A helical minibinder for a bacterial TNase-like protein

The surface this binder covers has two parts: a greasy helix near the target's N terminus, and a patch of strands and loops that mixes hydrophobic and charged side chains. The target is a bacterial TNase-like domain-containing protein, and the binder has 63 residues in three helices. Nothing here is measured: every structure is a prediction, and every ranking is inferred from those structures.

Target sequence: MKNILFIVLLLPAINCFGEDSFRVVSVHDGDSVTVLTVEKKQIKIRLEGIDAPELKQAFGSRAKEHLSSLIMGKDVTLILKGEDLYNRTLSKILLDGQDVNLTMISDGFAWHYSKYSKDKKFAEAEAEARTKKKGLWKDQDPVAPWDYRSNQKVKK

Starting binder sequence: SLMEYLLRRFKRNAEARAMFREMLAEAGIPYDPDSPAFRAAFRKVVHQGFAELREAEEREGGQ

Predicted structure:
């Protein structure tokens, strides 16, 4: 009860959404990067609300290259969304005010991860990318990354 | 890690420190940022805070 009120007030006081600048120092795949704080500490970032093809999946290397071309070596701001089970920070990434997570969907290099995201802009961007056959949507029968991962578990 | 980043920002914010100190006192947890009990309480507050923000976003988006 009182703790819930303090929780709602405490997080904004310490999170400072979008204030700090972070240098992108590594791009691991189409939805994972490492950034460096001003104190030179590394934070592993998972792009919230999107799911890019796995590196060994069709289009996976291209998704990684596309994300790298957008943000590698640049200073970005983060909208922190939480932490996943692998200690990666779930975040939206902004470059000069532009939503990089959304751009990955709009350019056809990632799926809207609708299981974990209800963002209407993401859903609309994916639908448009599908219609315009952007990036991965040029493939006649693209496989979603979550299905690809599930098929790998069954095959093993 | 996100928790270490937020903890560093927390340490610079007197209002946040005052709020969390009261919360820890109610729970009987010593104010020792290096202790496991403090770190666990801090992580719990942060995770609940993100959960509340997510619920608020879903209510607004579901209008």
């Amino acid at each position: 009860m009182k703790n819930i009120l303090f929780i709602v007030l405490l997080l904004p006081a310490i999170n400072c959404f979008g204030e700090d600048s972070f240098r992108v120092v590594s791009v691991h795949d189409g939805d994972s990067v490492t950034v460096l704080t001003v104190e030179k500490k590394q934070i592993k970032i998972r792009l919230e609300g999107i799911d890019a093809p796995e590196l060994k999946q069709a289009f996976g290397s291209r998704a990684k290259e596309h994300l790298s071309s957008l943000i590698m070596g640049k200073d970005v701001t983060l909208i922190l969304k939480g932490e996943d089970l692998y200690n990666r920070t779930l975040s939206k990434i902004l470059l000069d005010g532009q939503d990089v997570n959304l751009t990955m969907i709009s350019d056809g290099f990632a799926w809207h991860y609708s299981k974990y995201s209800k963002d209407k802009k993401f859903a609309e961007a994916e639908a448009e990318a599908r219609t315009k056959k952007k990036g991965l949507w040029k493939d006649q029968d693209p496989v979603a990354p979550w299905d690809y991962r599930s098929n790998q578990k069954v095959k093993k | 890690s996100l928790m270490e980043y937020l903890l560093r920002r927390f340490k610079r914010n007197a209002e946040a420190r005052a709020m969390f100190r009261e919360m820890l006192a109610e729970a009987g947890i010593p104010y020792d940022p290096d202790s496991p009990a403090f770190r666990a309480a801090f992580r719990k507050v942060v995770h609940q805070g993100f959960a509340e923000l997510r619920e608020a976003e879903e209510r607004e988006g579901g209008q």

1. What happens when the binder takes L to V at position 6, R to D at 12, F to V at 20 and F to A at 50? The design ranks far worse than the start and has no reliable placement. Three large hydrophobic side chains shrink: L6 lay against target I14, F20 against target L10, and F50 against target L11, L80, K81 and G82. Losing that bulk probably matters, and D12 may also repel nearby target E39.

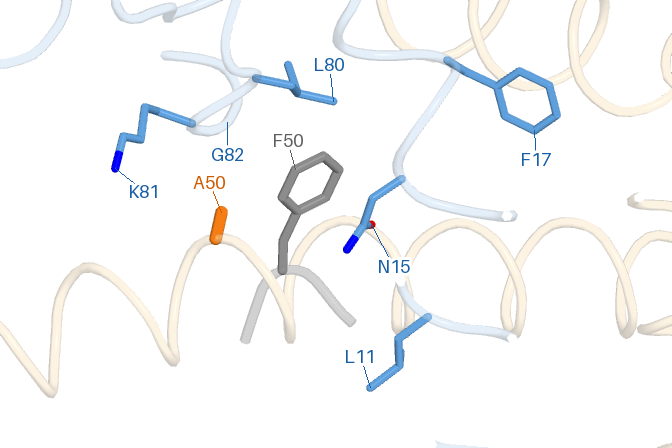
F to A at position 50 near target L11, L80, K81 and G82, with the old side chain gray, the new one orange and target residues blue. Throughout, dashed lines are the polar contacts of just the one model drawn; the description keeps to bonds found in a majority of the models.

2. How about S to T at position 1, R to D at 9, Q to L at 48 and F to W at 50? This ranks worse, and its docking is uncertain. Binder R9 formed a salt bridge with target D20, which aspartate would tend to repel. Tryptophan may also crowd the site F50 filled, though the four effects cannot be separated.

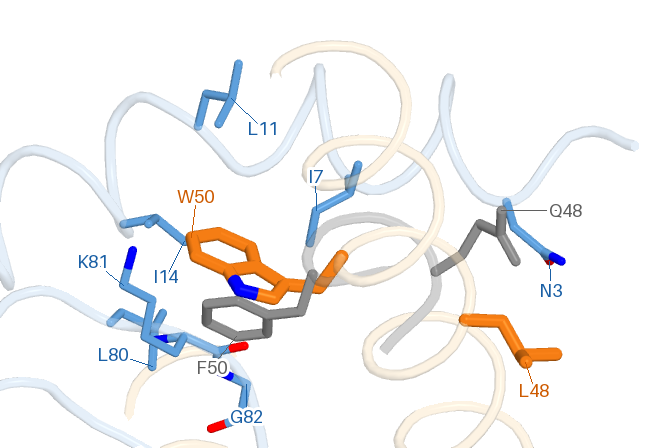
F to W at position 50 and Q to L at 48, near target I7, L11 and L80.

3. What comes of Y to K at position 5, R to N at 9, M to Q at 23 and R to Y at 43? Against the start it ranks worse, with no dependable pose. Binder Y5 rested on target F22, I43 and L80, and M23 on target F6, so polar groups replace hydrophobic contacts. The arginines that paired with target D20 and E83 are gone too.

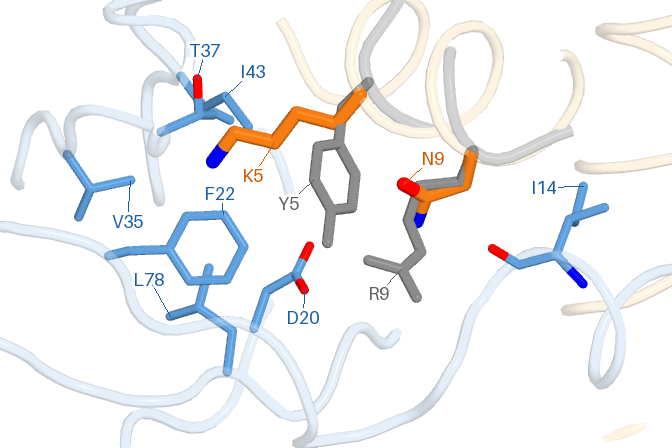
R to N at position 9 and Y to K at 5, laid onto the earlier pose near target D20, F22 and I43.

4. What does R to G at position 8 do alone? The design ranks about the same and is not kept. Binder R8 only grazed target T37, E39 and K41, so there is apparently little to lose in this pose.

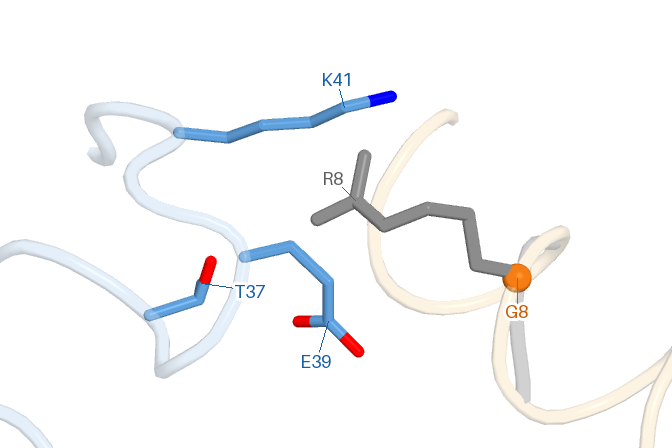
R to G at position 8, near target T37, E39 and K41.

5. And N to S at position 13 with V to K at 45? The pair ranks better and becomes the best design so far. Binder V45 touched target I7 and L10, whereas K45 lies along target F6 and hydrogen bonds to N3, using both its greasy stem and its polar tip. S13 loses the old bond to target A13's backbone. The pose shifts, bringing binder L6 and R9 onto target L10, and neither substitution can take sole credit.

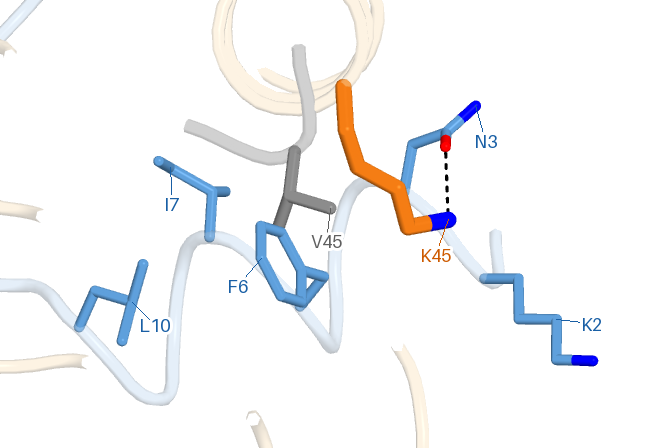
V to K at position 45, near target N3, F6, I7 and L10.

6. Where do R to L at position 43 and L to W at 53 lead? They rank far worse than the best design so far, leaving the binder's placement in doubt. Leucine cannot reproduce R43's salt bridge to target E83 or its hydrogen bond to target N87. Tryptophan may be too bulky where L53 met target I4 and I7.

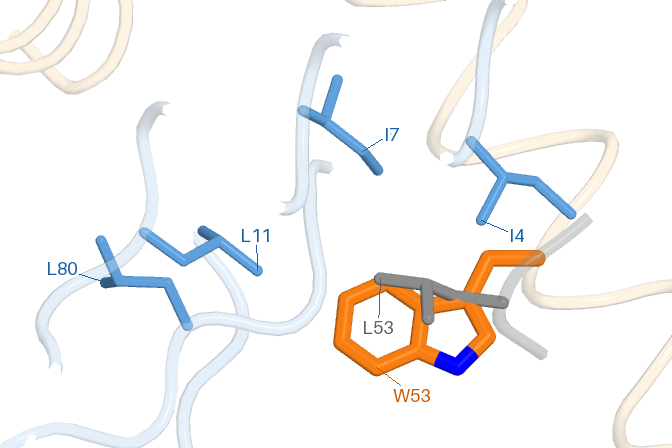
L to W at position 53, near target I4 and I7.

7. What follows from R to A at position 8, M to L at 19, K to A at 45 and A to L at 56? The result ranks worse. Binder R8, by now paired with target E39, loses that salt bridge, and A45 loses the hold on target N3 and F6. Position 19 trades target L5 and F6 for L9, while L56 makes no lasting contact. The pose moves, taking binder L6 and R9 off target L10.

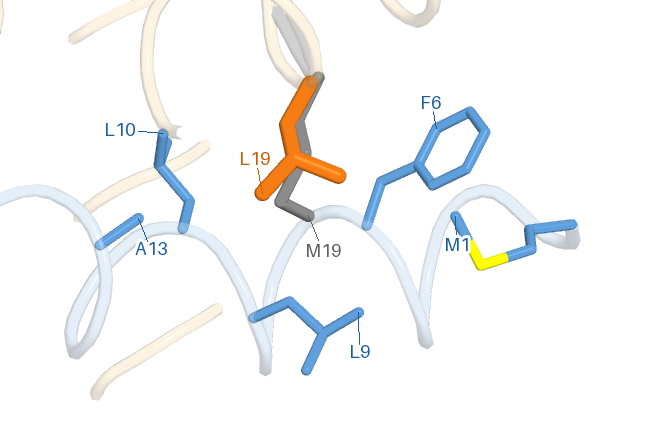
M to L at position 19, with the old binder laid onto the new pose near target F6, L9 and L10.

8. How does the binder fare with Y to R at position 5, L to H at 6, A to L at 16 and R to I at 43? It ranks far worse and finds no convincing pose. Polar side chains replace Y5, which sat among target P12, F22, T37, I43 and L80, and L6, which met target L10. Meanwhile, hydrophobic isoleucine faces the acidic target E83, so both kinds of surface appear mismatched.

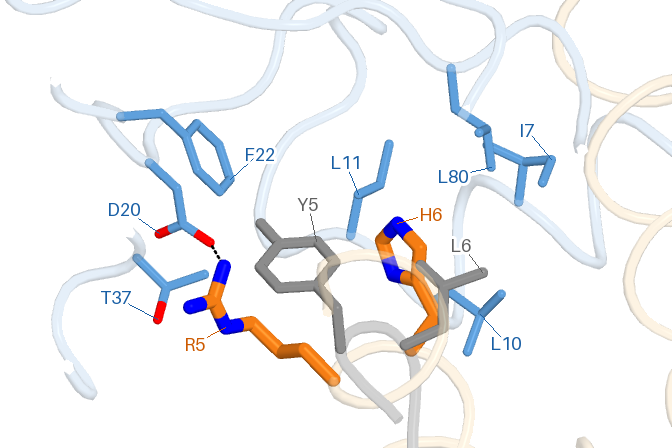
Y to R at position 5 and L to H at 6, near target L10, F22, T37 and L80.

9. What about Y to I at position 5 by itself? This single substitution ranks far worse. Isoleucine still touches target I43 and L80 but no longer reaches P12, F22 or T37, and binder R12 loses its salt bridge to target E39. Being hydrophobic seems insufficient here without the ring's reach.

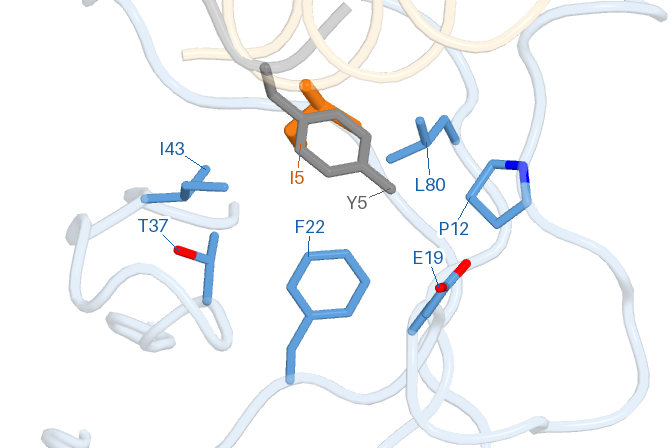
Y to I at position 5, near target P12, F22, T37, I43 and L80.

10. What is the effect of M to I at position 19? The design ranks better and is carried forward. Both side chains lie against target L5 and F6, so the contacts do not explain the gain. The stiffer, branched isoleucine may simply settle more easily there.

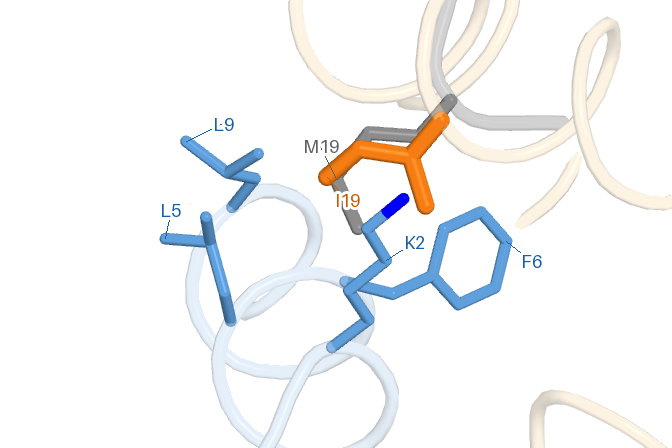
M to I at position 19, near target L5 and F6.

11. How do F to L at position 10 and F to I at 50 compare? Together they rank far worse, with no trustworthy docking. Binder F10 met target F6 and L10, while F50 spanned target I7, L11 and L80 to G82. The replacements stay greasy, which suggests that size or a flat ring matters at one or both positions.

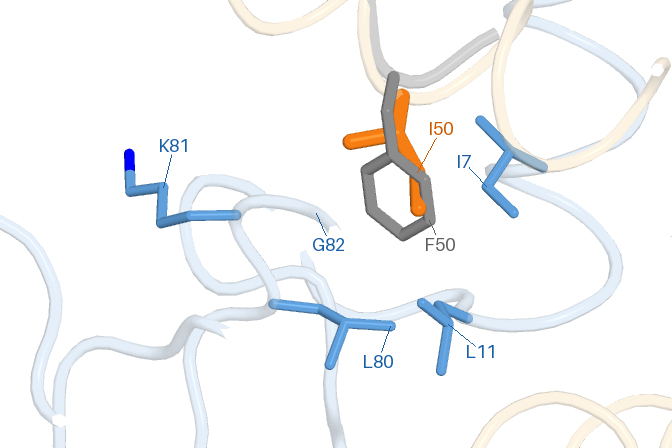
F to I at position 50, near target I7, L11 and L80.

12. What of L to T at position 2, R to L at 9, F to V at 42 and H to R at 47? The set ranks far worse, and the pose is unresolved. Binder L2 nestled against target L80, G82, E83 and T89, F42 covered target F6 and L10, and H47 bonded to target E83. Leucine cannot supply R9's bonds to target D20 and the backbone of L10 and L11. Any of these changes could contribute.

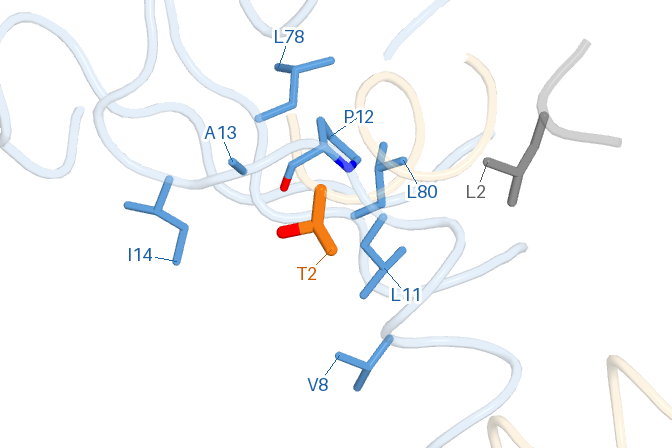
L to T at position 2, laid onto the earlier pose near target L11, P12 and L80.

13. What changes with G to A at position 62? The ranking is essentially level, and glycine stays. A backbone hydrogen bond to target K120 disappears, suggesting that this contact at the binder's tail counts for little.

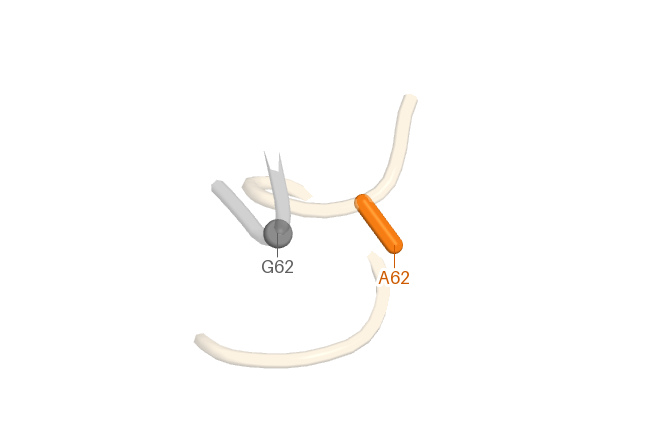
G to A at position 62, with no target residue close enough to draw.

14. What results from L to N at position 2, R to V at 9, A to W at 16 and Q to W at 48? This design ranks far worse. Binder N2 keeps most of leucine's neighbors and both tryptophans add contacts, but V9 touches only target A13, losing arginine's polar bonds. The pose shifts and binder Y5 leaves target F22, T37 and I43, a loss the new contacts seemingly cannot offset.

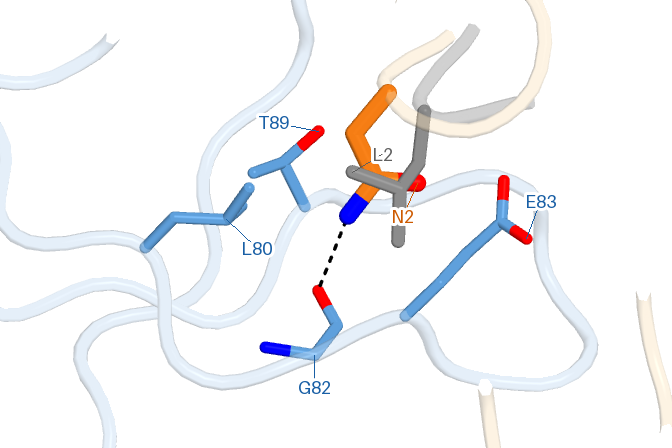
L to N at position 2, near target L80, G82, E83 and T89.

15. And L to F at position 6 with R to F at 9? The two rings rank far worse. Binder F6 adds target A13, I14 and L80 to its neighbors, and F9 meets target A13 and C16. However, the bonds to target D20 and the backbone vanish, and binder Y5 loses target F22. Extra greasy contact appears a poor trade for these.

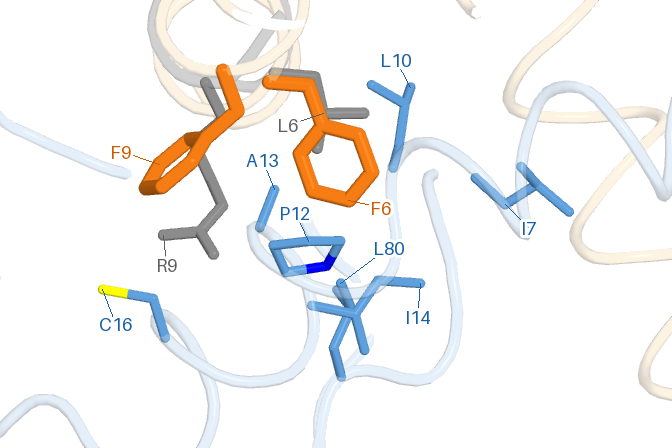
R to F at position 9 and L to F at 6, near target L10, A13, I14 and C16.

16. How do K to V at position 45 and A to R at 51 turn out? They rank about the same and are not adopted. Binder V45 keeps target F6 but drops the bond to N3, and R51 makes no persistent contact. The lysine thus looks dispensable, though binder L53 gaining target I4 and I7 may compensate.

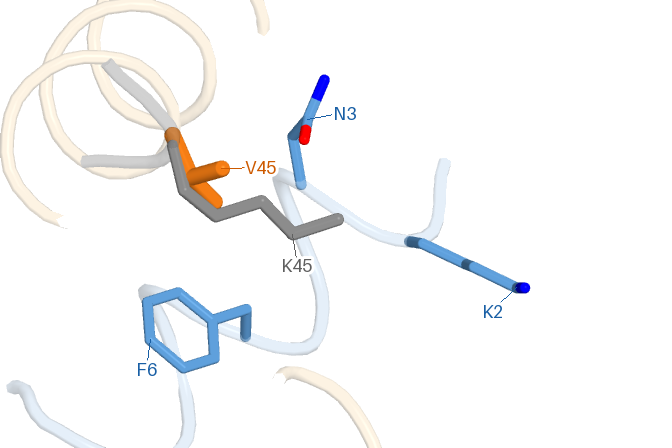
K to V at position 45, near target N3 and F6.

17. What happens with L to P at position 2, R to A at 8, R to S at 9 and F to S at 50? The design ranks far worse and cannot be placed with assurance. The salt bridges to target E39 and D20 become impossible, and both L2 and F50 give up their hydrophobic cover of target L80, probably weakening several anchors at once.

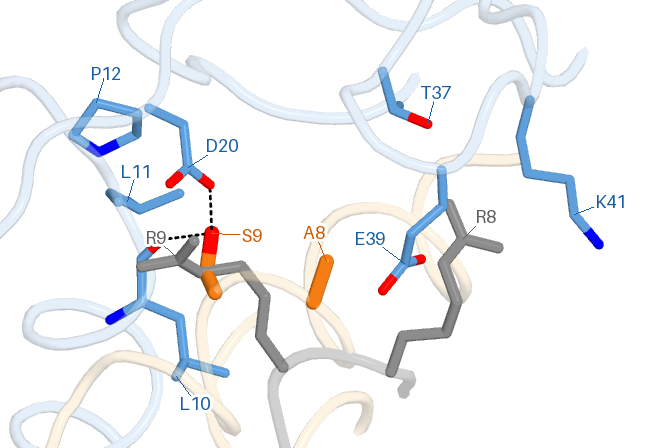
R to S at position 9 and R to A at 8, near target L10, L11, D20 and E39.

18. Where does the binder stand after L to F at position 7, A to P at 14, A to L at 56 and G to A at 61? It ranks far better and becomes the best design so far. Binder F7 and P14 do not engage the target, while L56 only brushes target I4 and A61 target K120. Elsewhere, binder A16 gains target L10 and M23 gains target K2 and N3, while K45 lets go of N3. The new side chains' contacts do not explain the gain; a steadier binder fold is one possibility.

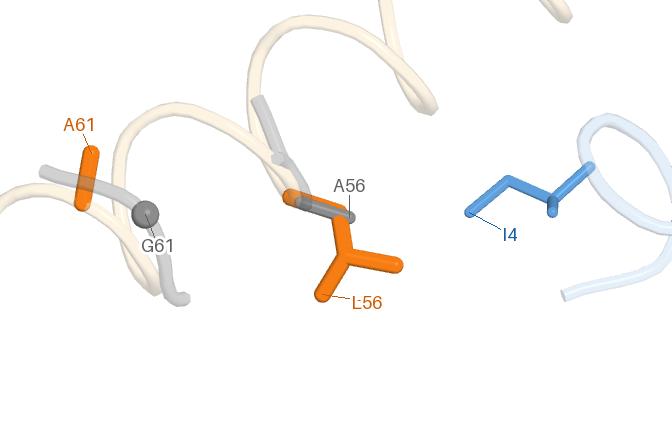
A to L at position 56 and G to A at 61, with target I4 drawn.

19. What about Y to M at position 5, I to V at 19, M to R at 23 and F to L at 50? This ranks far worse, without a credible pose. Both rings that flanked target L80 are gone, and valine offers less to target L5 and F6. Arginine at 23 may also be repelled by target K2.

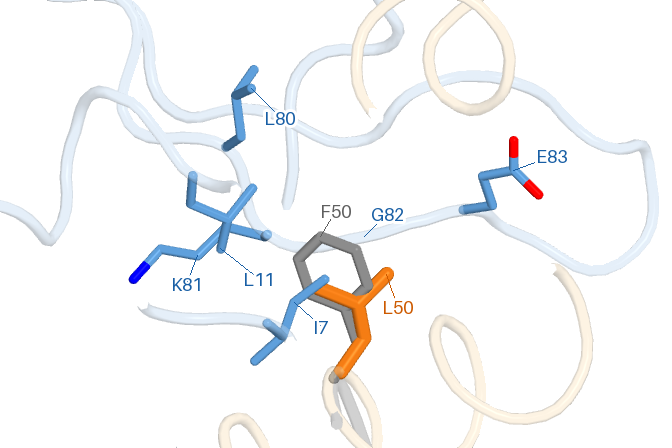
F to L at position 50, near target I7, L11 and L80.

The best overall is design 18, which ranks far better than the start and has a confidently predicted interface. It carries the substitutions of designs 5, 10 and 18.

Final binder sequence: SLMEYLFRRFKRSPEARAIFREMLAEAGIPYDPDSPAFRAAFRKKVHQGFAELRELEEREAGQ

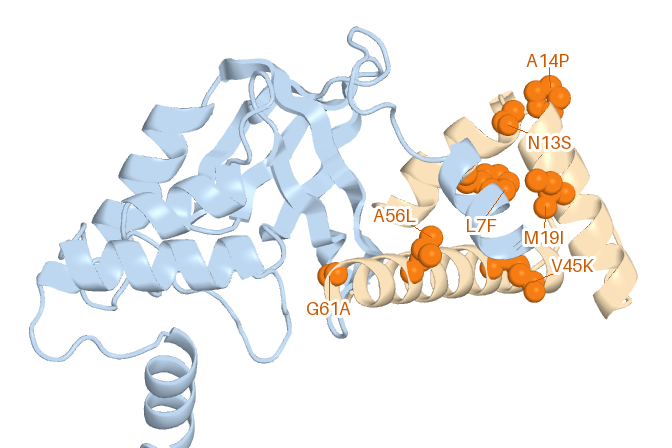
The whole final complex, with the target pale blue, the binder pale orange and side chains that differ from the start as orange spheres.

For this target, the predictions favor aromatic rings at binder positions 5 and 50 and leucine at 2, all gathered around target L80. They favor hydrophobic side chains along the target helix at F6 and L10, supplied by binder L6, F10, I19, M23 and F42. Polar partners complete the fit: binder R9 for target D20 and the nearby backbone, R43 and H47 for target E83, and R8 and R12 for target E39.

The evidence is clearest for tyrosine over isoleucine at 5 and isoleucine over methionine at 19, each tested alone. Every design replacing binder L2, R9, R43 or F50 ranks worse, but always with other substitutions present. Positions 45 and 62 look more tolerant. The predictions argue against shrinking the rings, putting polar groups on the greasy patches, or trading the arginines at 9 and 43 for hydrophobic bulk.